Nanobody mutations against a DUF2325 domain-containing protein from Nitrospinota

Target sequence: MSVAIIGGLDRLKRSYERECRNRGFDARVFSQRIPNMARRMDGVNRILIFTGTVAHPMVTEAVRVAKENNIPVDRCHSSSISALKRCLSGLI

Starting nanobody, numbered sequentially along the chain: DVQLVESGGGSVQAGGSLRLSCAASGRTDSIDFMAWFRQAPGKEREFVVAIKWSSGSASYADSVKGRFTISVDNAKDTVYLQMNSLKPEDTAVYYCAAYVVDRSTNRFYDYWGLGTQVTVSS

Modelled complex:
């Protein structure tokens, strides 16, 4: 199962990936704006947004991609590892 | 759950100003942020500006920085877009969007207005 993580801190990217992997998720972390986000979402099953540490244009693009591909989008208010753990438990 | 009504569009000469409004109704307490988008004929819809509902912190597209100002009146559940120094390339239908979090599910949703036309003549 693939989860796209939108936002968060660049320095925690590997920690986000590890925490997802420990729970059987394949993580794809988008901590900065990139062109053609839709192409990078191929095969993604869930989207998780760190609403406290995200640029608004990234959220609007992620929601657009999610609607086009029927992907659920969930909020995680804080971008700490402990918050991610709680948010990932809600996805199962 | 959230309904959005834009107003304030119209025609203006280059260098002029317009003020757009977007009035939100329904479950407005669930709004995380509001945004304006625009779409010119034959072009893709593009991001213009967003404002965080709770803090008033705003993010602008580079093409409008210094010319456009967004604000929110939480008492009226309304956002305003002051557009100054308008150029012909600002001509578009302007859409208001609300990005909402359902507290019970933590699911994100978006809601859109029908748009308001802005026309800037040379």
């Amino acid at each position: 199962m693939s989860v796209a993580i939108i936002g968060g801190l660049d320095r925690l990217k590997r920690s986000y990936e590890r925490e997802c992997r420990n729970r059987g998720f394949d993580a794809r972390v988008f901590s900065q704006r990139i062109p053609n986000m839709a192409r990078r979402m191929d095969g993604v099953n869930r989207i998780l947004i760190f609403t406290g540490t995200v640029a608004h244009p990234m959220v609007t693009e992620a929601v657009r991609v999610a609607k086009e591909n029927n992907i659920p989008v969930d909020r995680c208010h804080s971008s700490s590892i402990s918050a991610l753990k709680r948010c990932l438990s809600g996805l199962i | 759950d959230v309904q959005l009504v834009e107003s304030g569009g119209g025609s203006v000469q280059a260098g002029g100003s317009l003020r757009l409004s977007c009035a939100a109704s329904g479950r407005t307490d669930s709004i995380d942020f509001m945004a304006w988008f625009r779409q010119a004929p034959g072009k893709e819809r593009e991001f213009v500006v967003a404002i965080k509902w709770s803090s008033g912190s705003a993010s602008y597209a580079d093409s409008v920085k210094g010319r456009f100002t967004i604000s929110v009146d939480n008492a009226k559940d309304t956002v305003y877009l002051q557009m100054n120094s308008l150029k012909p390339e600002d001509t578009a239908v302007y859409y208001c969007a609300a990005y909402v979090v359902d507290r019970s599910t933590n699911r994100f949703y978006d809601y859109w207005g029908l748009g308001t036309q802005v026309t800037v003549s040379s």

All structures and outcomes described here come from computation, not from measurement.

1. The first trial made p.Phe108Gln in the binder's CDR3. Phe108 packed against target Ile49, Thr51, Val73 and Arg75, and formed a backbone hydrogen bond with Val73. The variant complex was predicted to be far weaker than the incumbent, here the starting design. No reliable binding pose emerged, suggesting that a polar amide was a poor substitute for a ring on this largely hydrophobic patch.

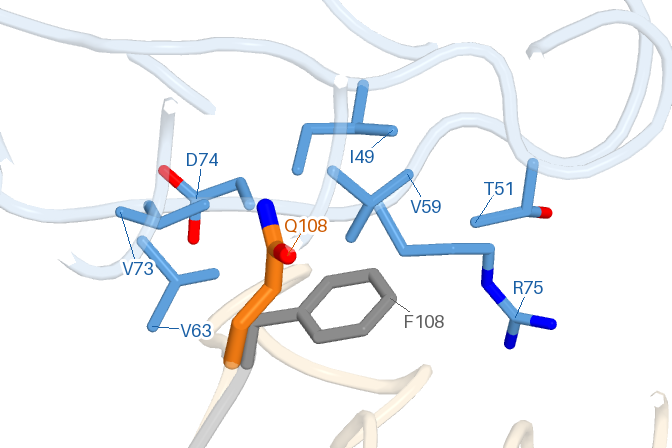
Position 108 in p.Phe108Gln near target Ile49, Thr51, Val73 and Arg75, with the old side chain gray, the new one orange and target residues blue. Here and below, any dashes link polar atoms that lie close in one sampled model; the discussion ignores those that don't recur across predictions.

2. Next came p.Ala50Tyr, p.Ser57Thr and p.Ser59Gln in CDR2. All three original residues faced target His56: Ala50 packed against it, Ser57 grazed it and Ser59 hydrogen-bonded to it. Introducing these mutations was predicted to lower binding. The nanobody docked differently, with Tyr50 against target Met1 and neither Thr57 nor Gln59 in steady contact. The larger side chains may not have fitted around His56.

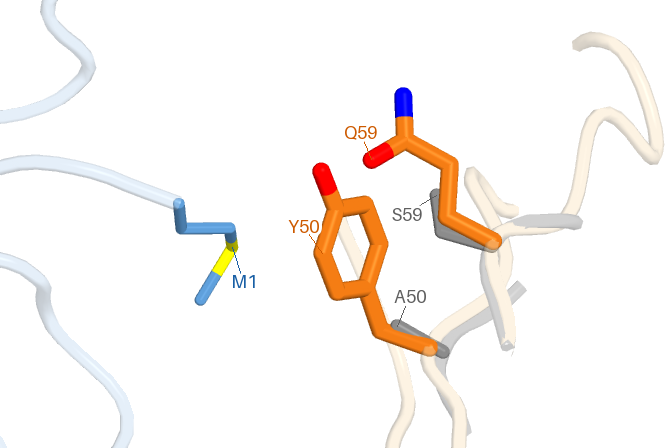
Mutations p.Ala50Tyr and p.Ser59Gln with target Met1, the old binder superposed on the new pose.

3. This trial paired p.Phe33Arg in CDR1 with p.Lys52Arg in CDR2. Phe33 lay against target His56, Val59 and Thr60 in a helix, while Lys52 brushed target Thr51 and His56. The predicted effect on binding was strongly negative. The variant could not be placed with confidence. Trading a packing ring for a charge was a plausible cause, although neither mutation was tested alone.

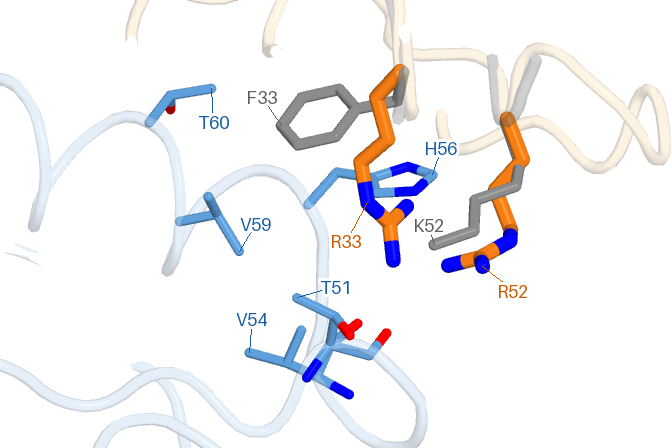
Mutations p.Phe33Arg and p.Lys52Arg overlaid near target Thr51, His56, Val59 and Thr60.

4. Here p.Lys52Gly removed the binder side chain that only brushed target Thr51 and His56. Set against the incumbent, the variant was predicted to bind tighter, and it became the new incumbent. Gly52 kept only a faint contact with His56, so no new bond at this position explained the gain. Perhaps the long, charged lysine had been a burden in a confined spot.

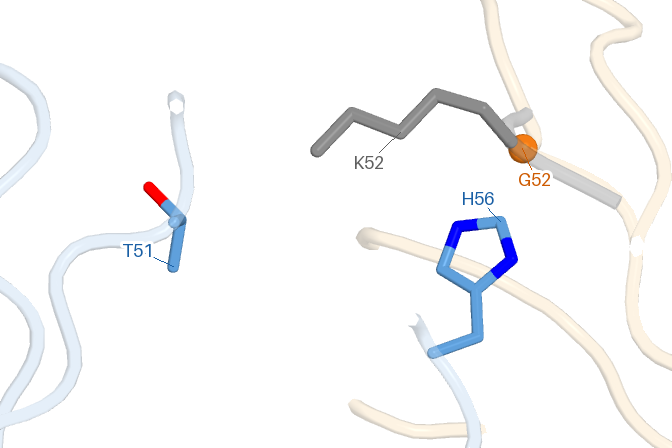
Mutation p.Lys52Gly beside target Thr51 and His56.

5. Mutation p.Tyr99Leu replaced a CDR3 ring that rested on target Thr60 and Val63. The resulting complex was predicted to be much weaker than the incumbent's. No dependable pose was found. Leucine is hydrophobic too, so the helix surface seemed to require something more, perhaps the reach and flat face of tyrosine.

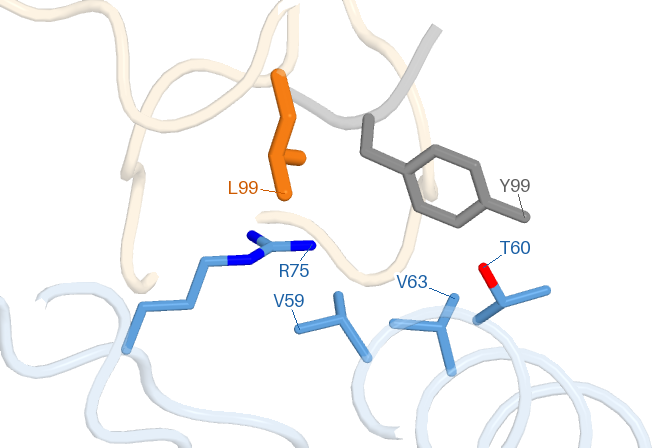
Mutation p.Tyr99Leu near target Val59, Thr60 and Val63.

6. This trial made p.Phe108Pro. In the incumbent, Phe108 touched target Ile49, Thr51, Val59, Val73 and Arg75, and retained its backbone bond to Val73. Introducing proline was predicted to lower binding sharply. The docking became uncertain. Proline has no backbone NH and restricts the chain, so it may have spoiled the pairing with the target strand as well as the packing.

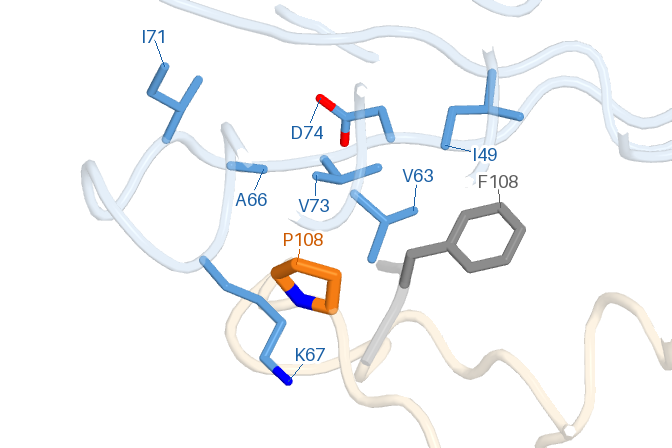
Mutation p.Phe108Pro near target Ile49, Val63, Val73 and Asp74.

7. Mutations p.Phe33Gly, p.Tyr99Thr and p.Val101Pro were combined. Binder Phe33 and Tyr99 together covered target His56, Val59, Thr60 and Val63, and binder Val101 packed against target Arg75. The computed effect was strongly negative. No credible pose remained. Losing both rings probably stripped much of the cover from the helix, though the proline might also have distorted CDR3.

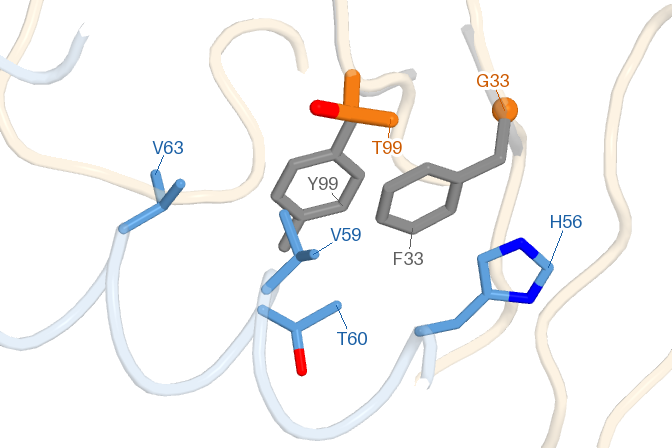
Mutations p.Tyr99Thr and p.Phe33Gly overlaid near target His56, Val59, Thr60 and Val63.

8. Mutations p.Ala50Val and p.Gly52Ser enlarged two small CDR2 residues, the first packed against target His56 and the second just reaching it. Compared with the incumbent, this variant was predicted to bind far more weakly. Its placement was unresolved. As in trial 2, there may have been little spare room beside His56, but the two contributions could not be separated.

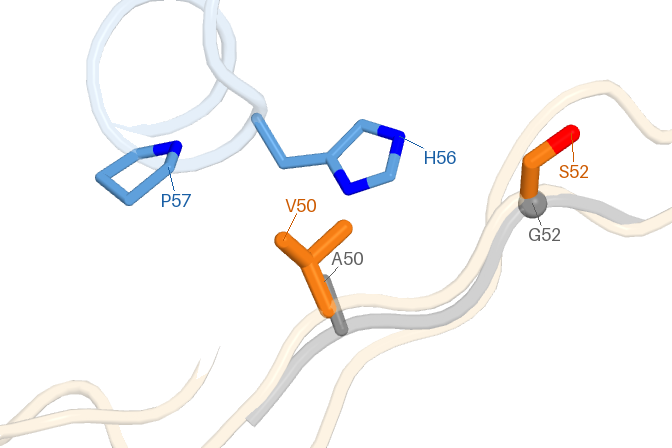
Mutations p.Ala50Val and p.Gly52Ser overlaid near target His56 and Pro57.

9. This trial combined p.Gly52Asn, p.Ser54Asp and p.Phe108Leu. Binder Gly52 grazed target His56, Ser54 had no steady partner, and Phe108 filled the patch around target Ile49 and Val73. The complex was predicted to be far less tight than the incumbent's. No trustworthy pose was obtained. Added bulk at 52, a new charge at 54 or reduced packing at 108 could each have contributed.

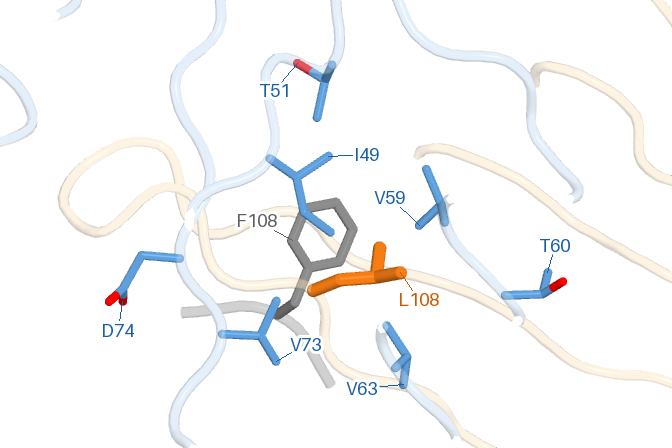
Mutation p.Phe108Leu overlaid near target Ile49, Thr51, Val63 and Val73.

10. Mutations p.Ser59Asp and p.Phe108Asn altered the binder's hydrogen-bond partner for target His56 and the ring beside target Val73. Introducing the pair was predicted to reduce binding greatly. The model settled on no clear pose. A polar amide at 108 echoed trial 1 and may have been sufficient, leaving the effect of Asp59 unknown.

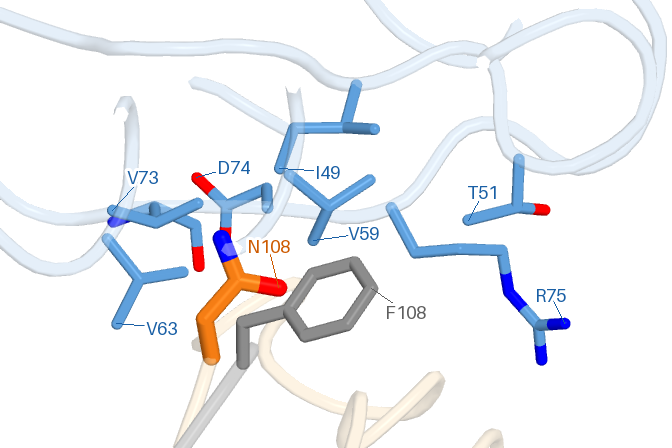
Mutation p.Phe108Asn overlaid near target Ile49, Thr51, Val59 and Val73.

11. Mutation p.Asn106Arg changed a CDR3 residue whose backbone hydrogen-bonded to that of target Arg75. Its predicted effect was strongly negative. The variant lacked a convincing pose. Arginine can make the same backbone bond, so the side chain was the likely problem, perhaps through its bulk or its positive charge near Arg75.

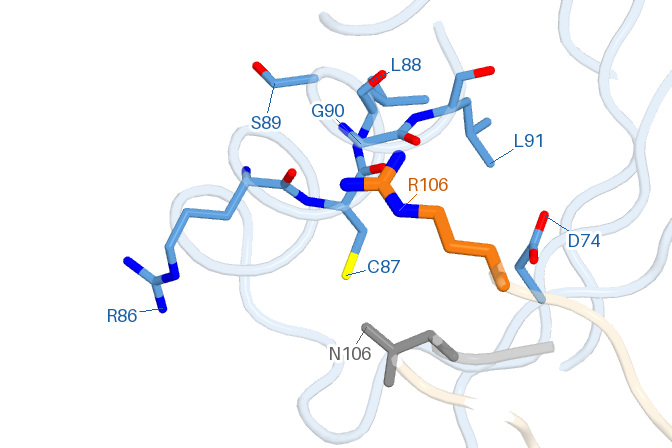
Mutation p.Asn106Arg overlaid near target Asp74, Arg86 and Leu91.

12. Here p.Thr105Asn accompanied p.Phe108Gln. Binder Thr105 made only glancing contact with target Asp74, whereas Phe108 packed against several residues around target Val73. Relative to the incumbent, the variant was predicted to bind far more weakly. Again no secure pose appeared. Gln108 alone had done likewise in trial 1, so little could be inferred about Asn105.

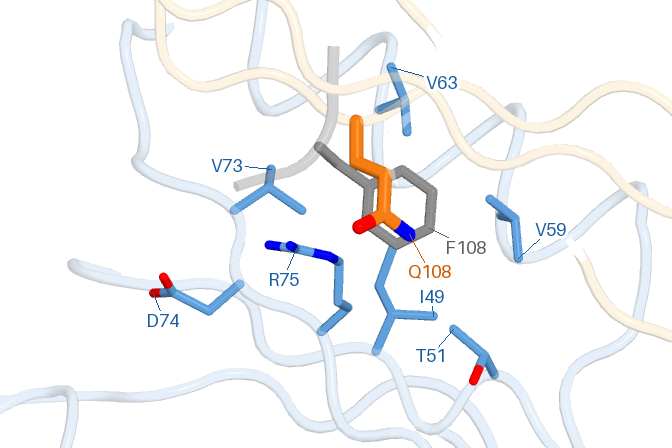
Mutation p.Phe108Gln near target Ile49, Val73, Asp74 and Arg75.

13. This trial joined p.Phe108Leu to p.Asp110Gln. Binder Phe108 occupied the hydrophobic patch, while Asp110 packed against target Val63 and Lys67 and formed a salt bridge with the lysine. The variant complex was predicted to be much weaker than the incumbent's. Its geometry was uncertain. Neutral glutamine cannot form that salt bridge, a possible cause, though the smaller residue at 108 may have shared responsibility.

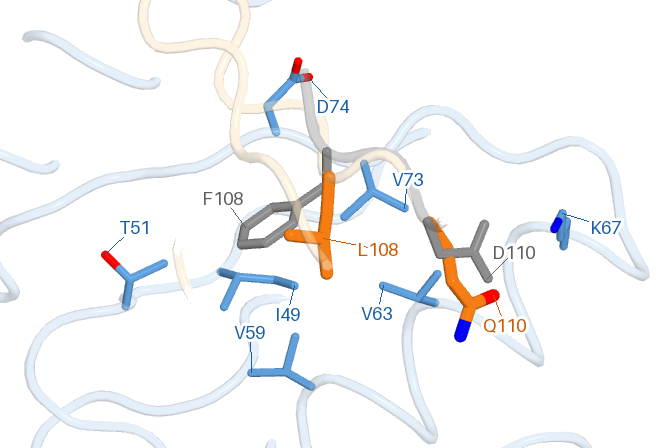
Mutations p.Phe108Leu and p.Asp110Gln overlaid near target Val63, Lys67 and Val73.

14. Mutation p.Phe108Arg replaced the binder ring lying against target Ile49, Thr51, Val59, Val73 and Arg75. Introducing arginine was predicted to lower binding steeply. No reliable pose resulted. Burying a positive charge among hydrophobic residues, next to Arg75, would probably be costly.

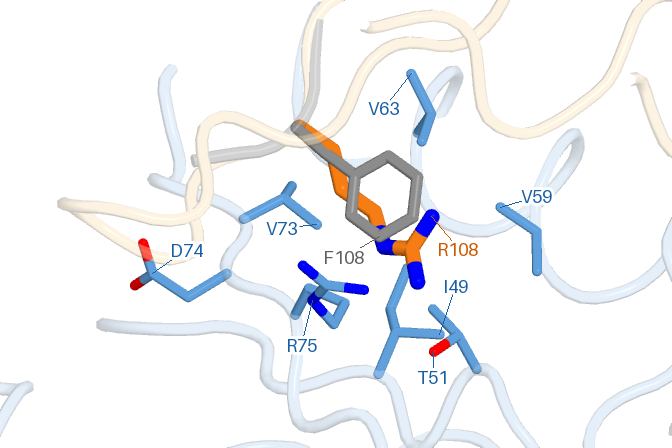
Mutation p.Phe108Arg overlaid near target Ile49, Val59, Val73 and Arg75.

15. Mutations p.Asp32Glu and p.Phe108Leu were made together. Asp32, in CDR1, had no steady target contact, while Phe108 spanned the patch from target Ile49 to Arg75. The predicted effect was positive, and the variant became the incumbent. Glu32 formed a salt bridge with target Arg75, presumably helped by its extra methylene. Leu108 packed against target Val63 and Val73 and kept the backbone bond, and binder Ser59 gained packing on target His56. Neither mutation was isolated, but leucine was evidently acceptable in this setting, so the companion mutations may have mattered in trials 9 and 13.

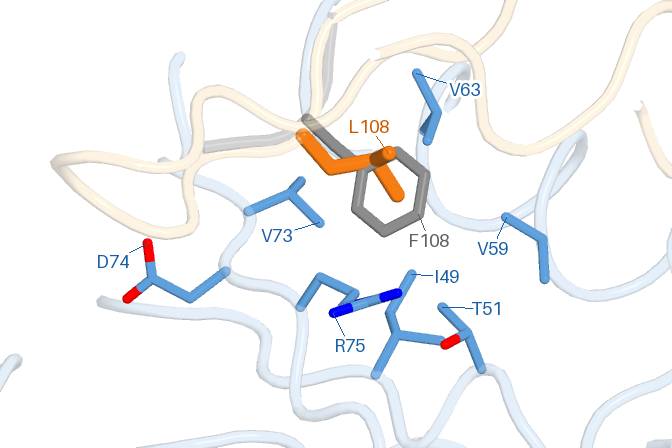
Mutation p.Phe108Leu near target Val63, Val73 and Arg75.

16. Mutation p.Asp110Gly removed the binder side chain that packed against target Val63 and Lys67 and paired with the lysine's charge. Against the incumbent, the variant was predicted to bind far more weakly. Gly110 scarcely reached Val63, and the salt bridge was gone. Binder Ser59 also lost its packing on target His56, while binder Asn106 gained a hydrogen bond to the backbone of target Arg75. Together with trial 13, this suggested that the charge pair was important.

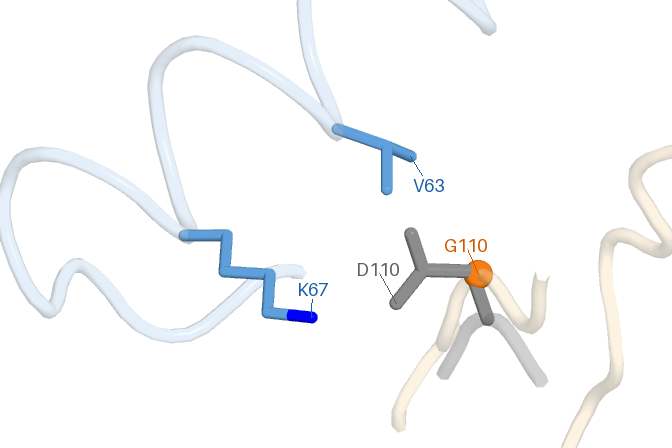
Mutation p.Asp110Gly beside target Val63 and Lys67.

17. Mutation p.Gly52His put a ring where the binder's glycine had only grazed target His56. The complex was predicted to be less tight than the incumbent's. His52 made no more than a marginal contact itself, while binder Phe47 gained packing on target His56 and binder Ser59 lost it. The added bulk apparently disturbed its surroundings for little return, consistent with trial 4.

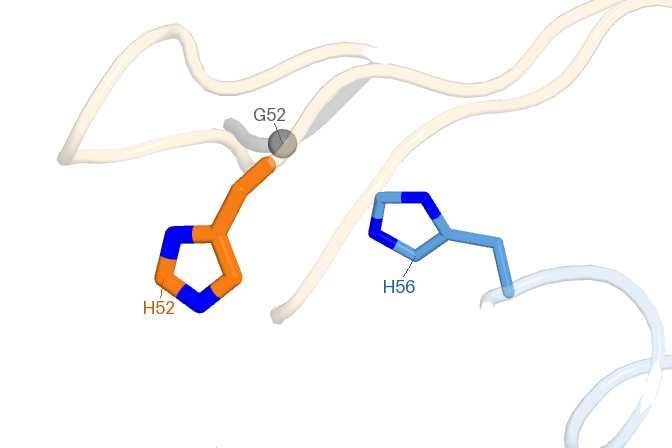
Mutation p.Gly52His beside target His56.

18. This trial combined p.Asp29Tyr in CDR1 with p.Arg103Glu and p.Ser104Arg in CDR3. None of the original residues had steady contact with the target. Introducing them was predicted to raise binding, and the variant became the incumbent. Glu103 formed a salt bridge with target Arg75, while Tyr29 and Arg104 found no lasting partner. Binder Arg107 gained packing on target Val73, and binder Leu108 exchanged its contact with target Val63 for one with Arg75. The charge reversal at 103 offered the simplest explanation, but it was not tested alone.

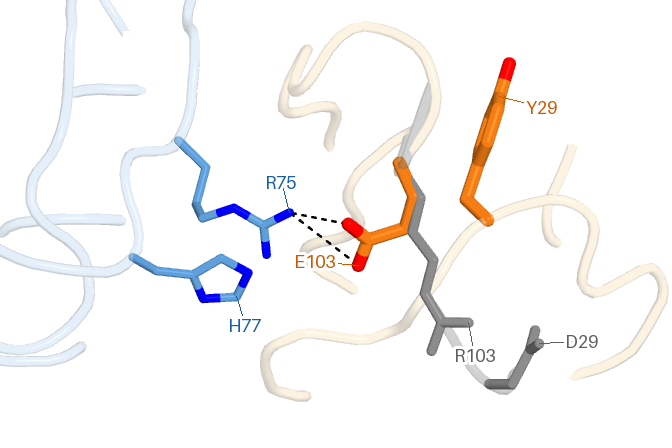
Mutations p.Arg103Glu and p.Asp29Tyr near target Arg75 and His77.

19. Mutation p.Tyr99Thr shortened the binder residue resting on target Thr60 and Val63. The computed effect on binding was strongly negative. No well-defined pose survived. As with leucine in trial 5, a smaller, non-aromatic side chain probably could not cover the helix.

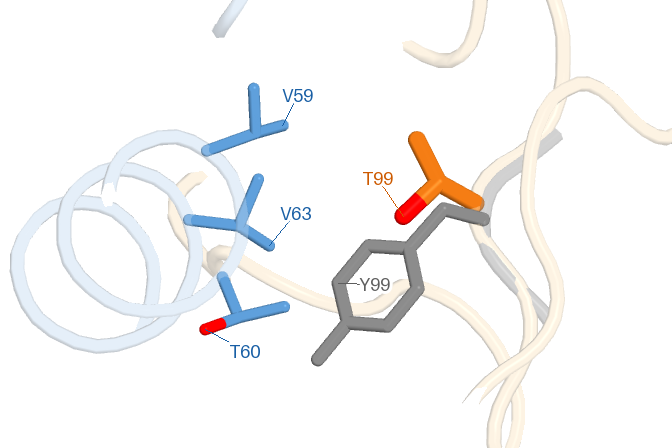
Mutation p.Tyr99Thr overlaid near target Val59, Thr60 and Val63.

The best design was the incumbent from trial 18, carrying p.Asp29Tyr, p.Asp32Glu, p.Lys52Gly, p.Arg103Glu, p.Ser104Arg and p.Phe108Leu. It was predicted to bind far better than the starting nanobody, with a confidently modelled interface.

Final sequence: DVQLVESGGGSVQAGGSLRLSCAASGRTYSIEFMAWFRQAPGKEREFVVAIGWSSGSASYADSVKGRFTISVDNAKDTVYLQMNSLKPEDTAVYYCAAYVVDERTNRLYDYWGLGTQVTVSS

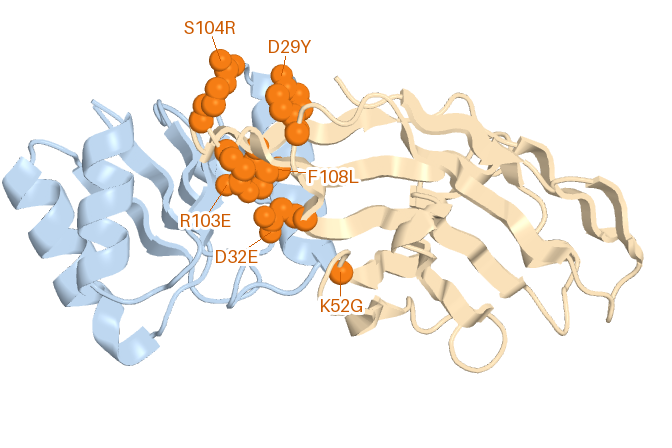
The final complex, with the target pale blue, the binder pale orange and side chains that differ from the start as orange spheres.

On the target's helical surface, from His56 to Val63, the predictions favored aromatic cover. Binder Tyr99 had the clearest support, since neither leucine nor threonine could replace it. Binder Phe33 was changed only in combinations, and framework Phe37 and Phe47, on target Thr60 and Pro57, went untested. Around target His56, small binder residues were favored: glycine at 52 and, less certainly, alanine at 50 and serine at 59.

Along the target strand, the favored designs kept backbone hydrogen bonds from binder Asn106 to target Arg75 and from binder position 108 to target Val73. That position suited a hydrophobic side chain, either phenylalanine or, alongside Glu32, leucine. Binder Arg107 paired with target Asp74 despite lying near target Arg46, but was never varied.

The predictions also favored acidic partners for the target's positive charges: binder Asp110 for Lys67, and binder Glu32 and Glu103 for Arg75, although both glutamates arrived with other mutations. They argued against polar, charged or proline residues at binder position 108, arginine at 106, added bulk beside target His56, and loss of either the ring at binder position 99 or the acid at 110.